# Binding the R70 face of an Actinomycetes 2'-5' RNA ligase

An arginine on a strand gave this site its character. It sat beside a basic loop with its side chain available to a binder, and the starting nanobody met it with an aspartate. Around it the surface was mixed: a loop with small polar and greasy residues, and a helix carrying both charges.

The target was a 2'-5' RNA ligase from Actinomycetes, possibly only one domain of it. The binder was a nanobody (VHH). Whether each mutation strengthened, weakened or preserved binding was judged by computation, and the structures were modelled too; nothing here was measured.

Target sequence: MTMTRTRERGELEGQVMLLLWENEGTLSARELQALFSEPVPAYTTLMTALTRLEKKGRVVRSGPSPRKLRFAATRSDDQHAGDSMRTALDKAGDRQAALLSFAGNLSSDDVALLRKAFGEESAPSHP

Starting nanobody: DVQLQASGGGSVQAGGSLRLSCVASQNISNINVLGWYRQVPGSQRERVALILRRLTEYAGSVEGRFTISRDNAKNSIYLQMNNLKPEDSAVYYCRAVDDDDYWGQGTQVTVSS

The two are predicted to dock like this:
Amino acid sequence: MTMTRTRERGELEGQVMLLLWENEGTLSARELQALFSEPVPAYTTLMTALTRLEKKGRVVRSGPSPRKLRFAATRSDDQHAGDSMRTALDKAGDRQAALLSFAGNLSSDDVALLRKAFGEESAPSHP
Amino acid sequence: DVQLQASGGGSVQAGGSLRLSCVASQNISNINVLGWYRQVPGSQRERVALILRRLTEYAGSVEGRFTISRDNAKNSIYLQMNNLKPEDSAVYYCRAVDDDDYWGQGTQVTVSS
């Protein structure tokens, strides 16, 4: 049984999202291509994936001209908030006390969100 | 267009060191992705080391032995190669990527036992 193109394309979109989340700022398609491990997707295949992700609202494109397109994940504000929380935790003199205080003040809605969508904890250990 | 010229290759005994240099024809301070790749005849070109802005990545086979760096004042990219092994023998190519993809001409590294 040979592998289908549909499975390959869905896997590629996931890899693109991981690269965009791991690398802050905007990236060109060429920069994204260079960041892939083997096998490296063809440029046109990568552009198709980016276009599909943009249509799904997962990616935004920008740039000064049609030849200099750059791409970013649409949730950079959420990532920035998460980094700020981790920084605050890293500055705490007693990390355990800070975590317990934070957890004790969460609403039930926030707890549900942490289980489901908020996959990134502020740094789990301090220095 | 950015032109890259690689140099610094040569022959060295196993355990030795070499430093590769790659000089760009234009200012590279705005180039986000810089890299070194290598190729052995009959094989595909493989990524050895990469800079994205301030982050670096290395192939597992060279991690801890090789260091990629940039010097924006000299428009140069470097690869410091320590504790060289015969399997490191290859033609090494520098690469610069922004909206376009630029490659150097390559420099031969030969590591003898």

Both chains are numbered sequentially from their first residue, so the nanobody numbers do not follow an antibody scheme.

The arginine is target R70. In the starting model, binder D99 in CDR3 formed a salt bridge with it and packed against target K68. Next door, the backbone of binder D98 hydrogen-bonded to target S28. Binder V97 lay against target R30 and E31, which binder N32 and V33 in CDR1 also contacted. In CDR2, L52 packed on target N23 and L35, while the R53 side chain hydrogen-bonded to the backbone of target E24 and T26. Framework R47 reached the backbone of target A34, L35 and F36.

## The A34/L35 patch and the S28 loop

The first mutant carried L50F. L50, in CDR2, made only light contact with target A34 and L35, both hydrophobic. The mutant was inferior by the score, and L50 stayed. The model did not place F50 reliably enough to read its contacts. Phenylalanine is bulkier than leucine, so a poor fit is a possible reason, though not one the contacts could confirm.

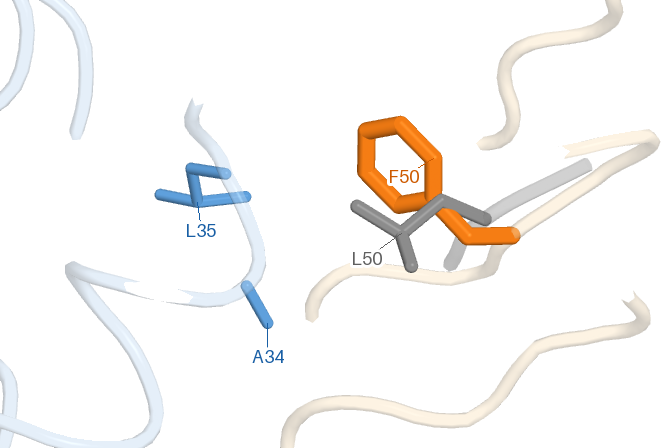
Close-up of L50F, with the old side chain in gray, the new one in orange and target residues A34 and L35 in blue. Here and below, any dashes link polar atoms that lie close in one sampled model; a bond that most other predictions lack is treated as absent in the text.

The next mutation was D98K, in CDR3. The backbone of D98 hydrogen-bonded to target S28, and its acidic side chain sat in a region where the target displayed several basic residues. D98K was predicted to be deleterious, so the running best was unchanged. K98 had no dependable position in the model. The likely problem was charge: a lysine brought a positive group towards a largely positive part of the target.

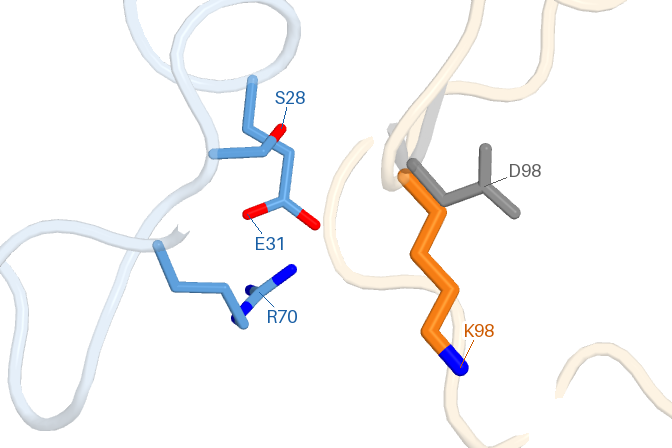
Close-up of D98K, with target residues S28, E31 and R70.

## The N23/L27/L35 pocket and the R30 helix

L52F changed a CDR2 leucine that packed on target N23 and L35. This mutant was expected to be a stronger binder than the starting design and became the running best. F52 kept both contacts and added target L27. A larger, aromatic side chain probably covered more of this mostly greasy patch.

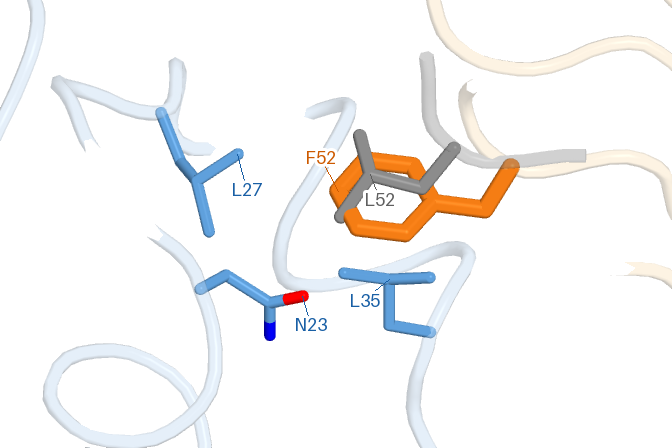
Close-up of L52F, with target residues N23, L27 and L35.

D101W came next, near the end of CDR3, where D101 lightly touched target R30. The mutant was a poorer predicted binder, and D101 was kept. W101 actually packed on R30 and target Q33, so the contacts alone did not explain the result. One plausible cost was the loss of a negative charge beside an arginine.

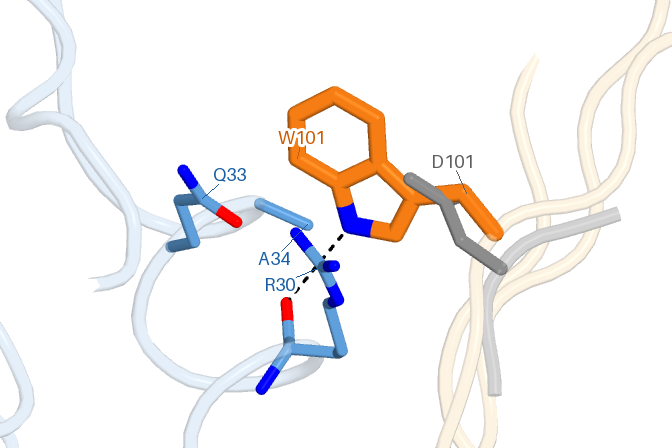
Close-up of D101W, with target residues R30, Q33 and A34.

L55R was made in CDR2, at a leucine with no lasting contact to the target. It was predicted to be beneficial, and R55 joined F52 in the running best. The new side chain hydrogen-bonded to target N23. Exchanging an idle greasy residue for a long polar one that could reach N23 probably accounted for the gain.

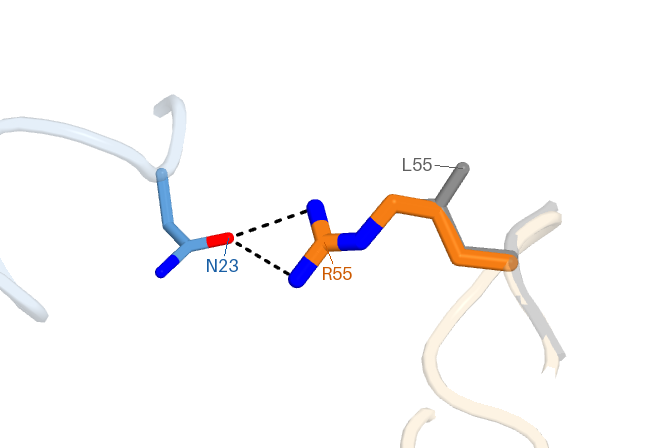
Close-up of L55R, with target residue N23.

V97D put an acid in the middle of the CDR3 contact with the helix, where V97 packed on target R30 and E31. The mutation was expected to reduce affinity by a large margin, and V97 remained. No trustworthy placement of D97 emerged. The aspartate gave up a hydrophobic side chain and put a negative charge near E31, which may have outweighed any attraction to R30.

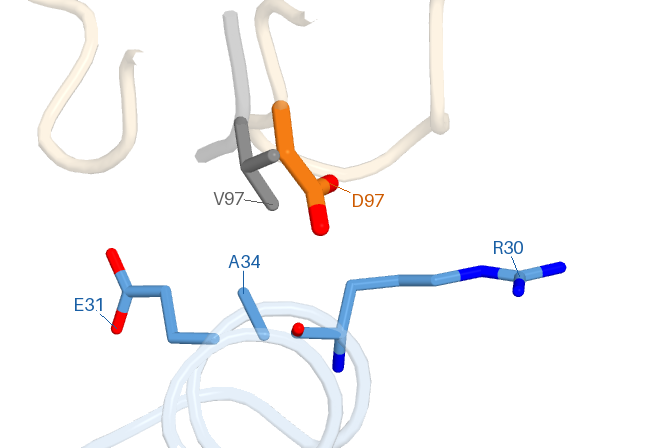
Close-up of V97D, with target residues R30, E31 and A34.

## The E24 backbone, R70 and the A34/L35 patch again

One mutant combined R53L in CDR2 with D99T in CDR3. R53 hydrogen-bonded to the backbone of target E24, and D99 packed on target K68 while holding its salt bridge with R70. Together the mutations made a weaker predicted binder, and neither was carried forward. L53 had no steady contact with the target, whereas T99 packed on S28 and K68 but could not form a salt bridge. Leucine also lacks the polar group that R53 had used. Because the changes came together, the loss could not be assigned to either one.

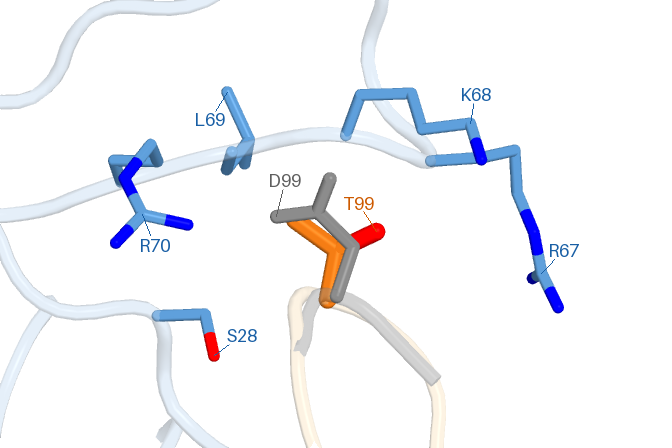
Close-up of D99T, with target residues S28, R67, K68, L69 and R70.

R53Y then tested position 53 alone, starting again from R53 and its hydrogen bond to the E24 backbone. This mutant was predicted to be neutral, and the running best kept its arginine. Y53 packed on target L27 and E31 and hydrogen-bonded to E31 and R70. F52 also gained packing on E31, but N32 lost both its hydrogen bond to E31 and its packing there. Tyrosine is both aromatic and polar, so it could offer replacement contacts, and these seem to have roughly balanced the losses.

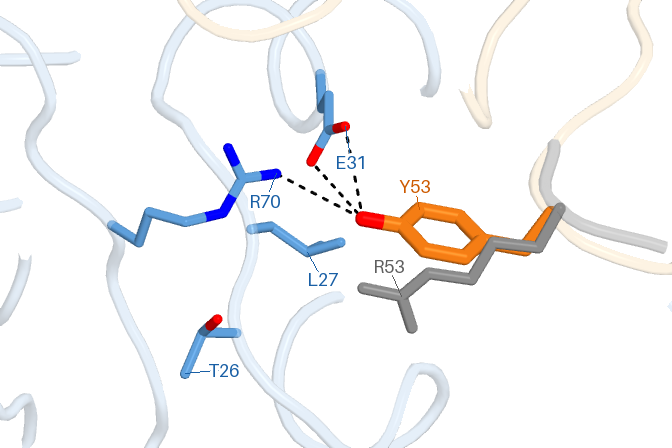
Close-up of R53Y, the old binder laid onto the new pose, with target residues T26, L27, E31 and R70.

L50V returned to the residue that grazed target A34 and L35, this time with a smaller side chain. It was inferior by the score, and L50 again stayed in place. V50 made no steady contact. Valine is shorter than leucine, so it probably fell short of the patch.

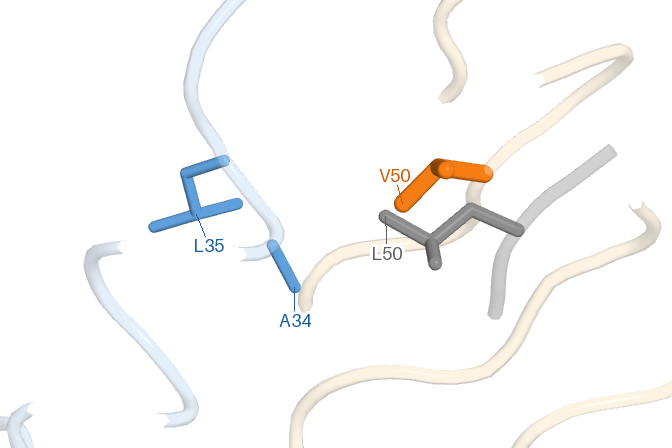
Close-up of L50V, with target residues A34 and L35.

## The basic strand and the R30 side chain

A double mutant paired D99Y with D101E, both in CDR3. D99 held the salt bridge with target R70 and packed on K68; D101 only brushed target R30. The pair was expected to enhance affinity, and both mutations entered the running best. Y99 packed on S28, K68, L69 and R70, while E101 formed a salt bridge with R30. With the acid at 99 gone, binder R53 was left with its like charge close to R70, an apparent cost. The broad aromatic surface of tyrosine and the longer acidic side chain of glutamate may both have helped, but they were never separated.

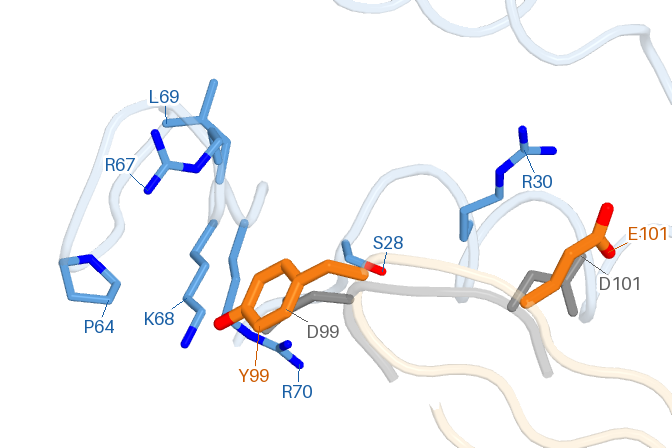
Close-up of D99Y and D101E, with target residues S28, R30, P64, R67, K68, L69 and R70.

## Position 52 over N23 and L35

F52K replaced the phenylalanine that now packed on target N23, L27 and L35. The mutant was a poorer predicted binder, so F52 was retained. K52 still packed on N23 and L35 but lost L27. Elsewhere, R95 gained packing on A34, while N32 lost its contacts with E31 and R55 lost its hydrogen bond to N23. A flexible charged chain was probably a weaker match than an aromatic ring for the greasy part of this patch.

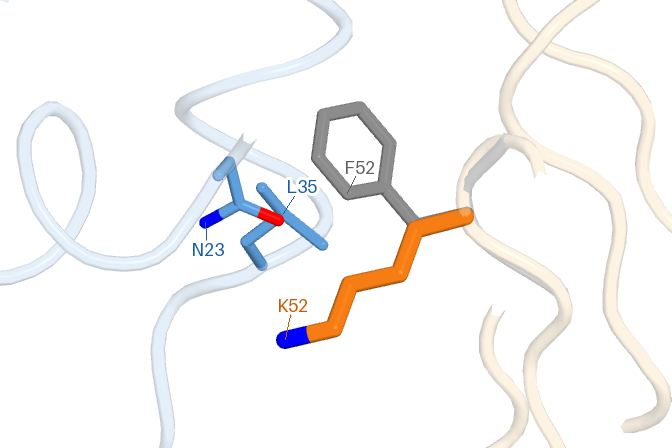
Close-up of F52K, the old binder laid onto the new pose, with target residues N23 and L35.

F52N tried a small, uncharged polar residue at the same site, again in place of packing on N23, L27 and L35. It was expected to be a weaker binder and was not carried forward. N52 hydrogen-bonded to N23, and L50 picked up packing on L35. Against that, N32 lost its hydrogen bond to E31, and R53 lost the one to the T26 backbone, although R53 also moved out of its close approach to R70. The likely shortfall was hydrophobic cover, which one polar contact did not replace.

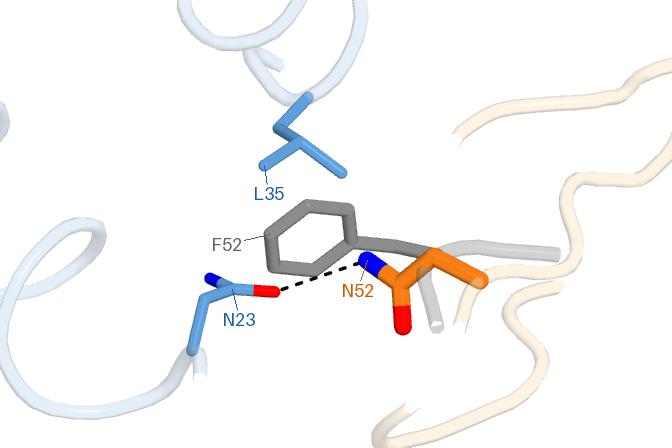
Close-up of F52N, the old binder laid onto the new pose, with target residues N23 and L35.

## The CDR3 stretch from R95 to D100

D98E kept the charge at position 98 and lengthened the side chain. D98 had used its backbone to hydrogen-bond to target S28. The mutation was predicted to be neutral, and the running best kept aspartate. E98 made the same backbone hydrogen bond. With both charge and contact preserved, little change was a reasonable result.

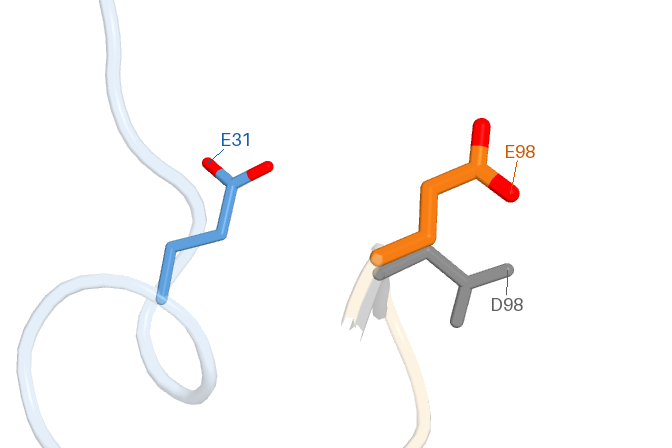
Close-up of D98E, with target residue E31.

The next mutant joined R95F to D100V. R95 lightly touched target Q33 and A34, and D100 lightly touched target R30. The pair was inferior by the score, and both original residues stayed. F95 made no steady contact, V100 still only grazed R30, and E101 lost its salt bridge with R30. That lost charge pairing may have contributed, but the effects of the two mutations could not be told apart.

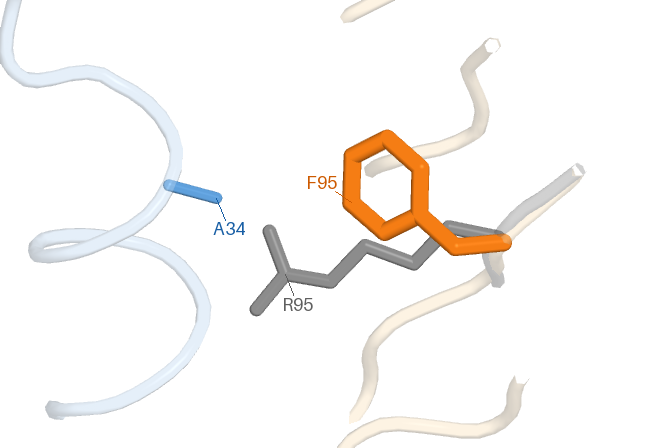
Close-up of R95F, the old binder laid onto the new pose, with target residue A34.

R95I and V97G were then made together. R95 had the same light contact with Q33 and A34, and V97 packed on R30 and E31. This mutant was predicted to be strongly deleterious, and the running best stood. Neither new residue had a reliable placement. Glycine has no side chain with which to replace valine's packing, a likely part of the loss, though the share due to R95I remained unknown.

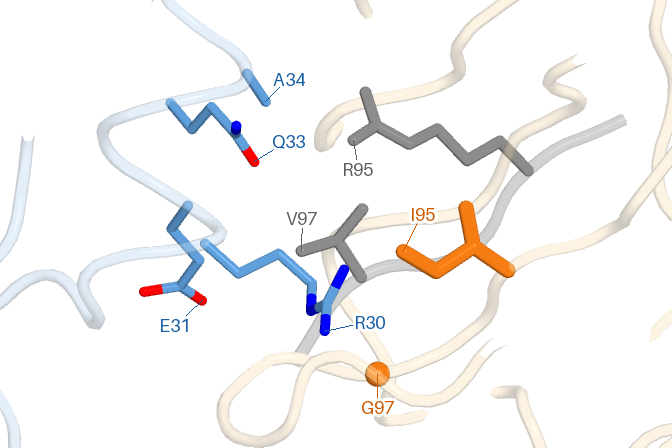
Close-up of V97G and R95I, with target residues R30, E31, Q33 and A34.

D100Y tested position 100 by itself, replacing an aspartate that lightly touched R30. It was predicted to be neutral, so D100 was kept. Y100 lightly touched R30 and target R67, while neighbouring Y99 lost its packing on S28. The small gain and small loss may have offset each other.

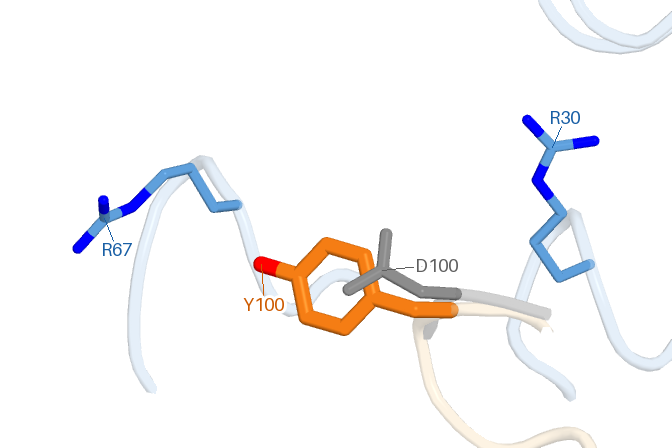
Close-up of D100Y, with target residues R30 and R67.

## The final design

The final running best carried L52F, L55R, D99Y and D101E. It was expected to be a far stronger binder than the starting nanobody, with moderate confidence in its modelled interface.

Final nanobody: DVQLQASGGGSVQAGGSLRLSCVASQNISNINVLGWYRQVPGSQRERVALIFRRRTEYAGSVEGRFTISRDNAKNSIYLQMNNLKPEDSAVYYCRAVDYDEYWGQGTQVTVSS

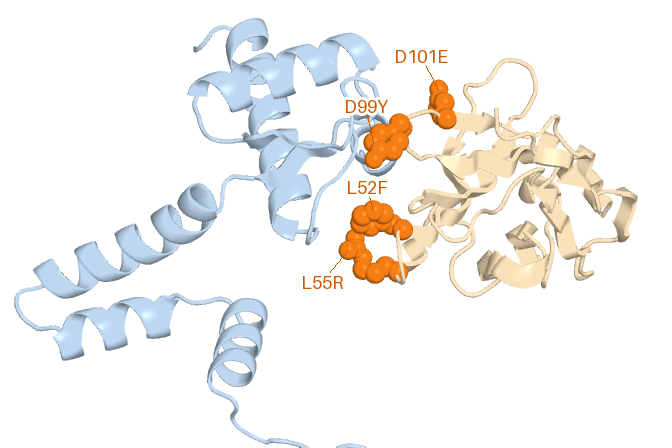
The whole final complex, with the target in pale blue, the binder in pale orange and the side chains that differ from the start as orange spheres.

## What this target wants from a binder

In CDR2, the predictions favored a large aromatic side chain at 52, over N23, L27 and L35. Leucine was serviceable there, but lysine and asparagine were poorer than phenylalanine. Leucine suited position 50, where both a bulkier and a smaller residue lost ground. Arginine at 55 was favored for its reach to N23. Position 53 accepted arginine or tyrosine, both able to hydrogen-bond; leucine there was tried only alongside D99T, so its own effect stayed uncertain.

In CDR3, valine at 97 was the choice to protect. An acid there was predicted to be very costly, and glycine was too, though only in combination with R95I. Position 98 favored an acid of either length over lysine. Tyrosine at 99 and glutamate at 101 were favored as a pair, facing the basic strand and R30 respectively, while tryptophan at 101 was disfavored. Position 100 tolerated tyrosine. Position 95 was changed only in losing pairs, so keeping its arginine was the cautious choice rather than a demonstrated need.

N32, V33 and R47 contacted the target in the final model but were never mutated, so their importance was not tested. Overall, the predictions favored aromatic cover over the N23/L27/L35 patch, a compact hydrophobic residue against R30 and E31, and acids near the target's basic side chains. They warned against giving up that hydrophobic packing for polar or charged groups, and against counting a new contact as a gain by itself.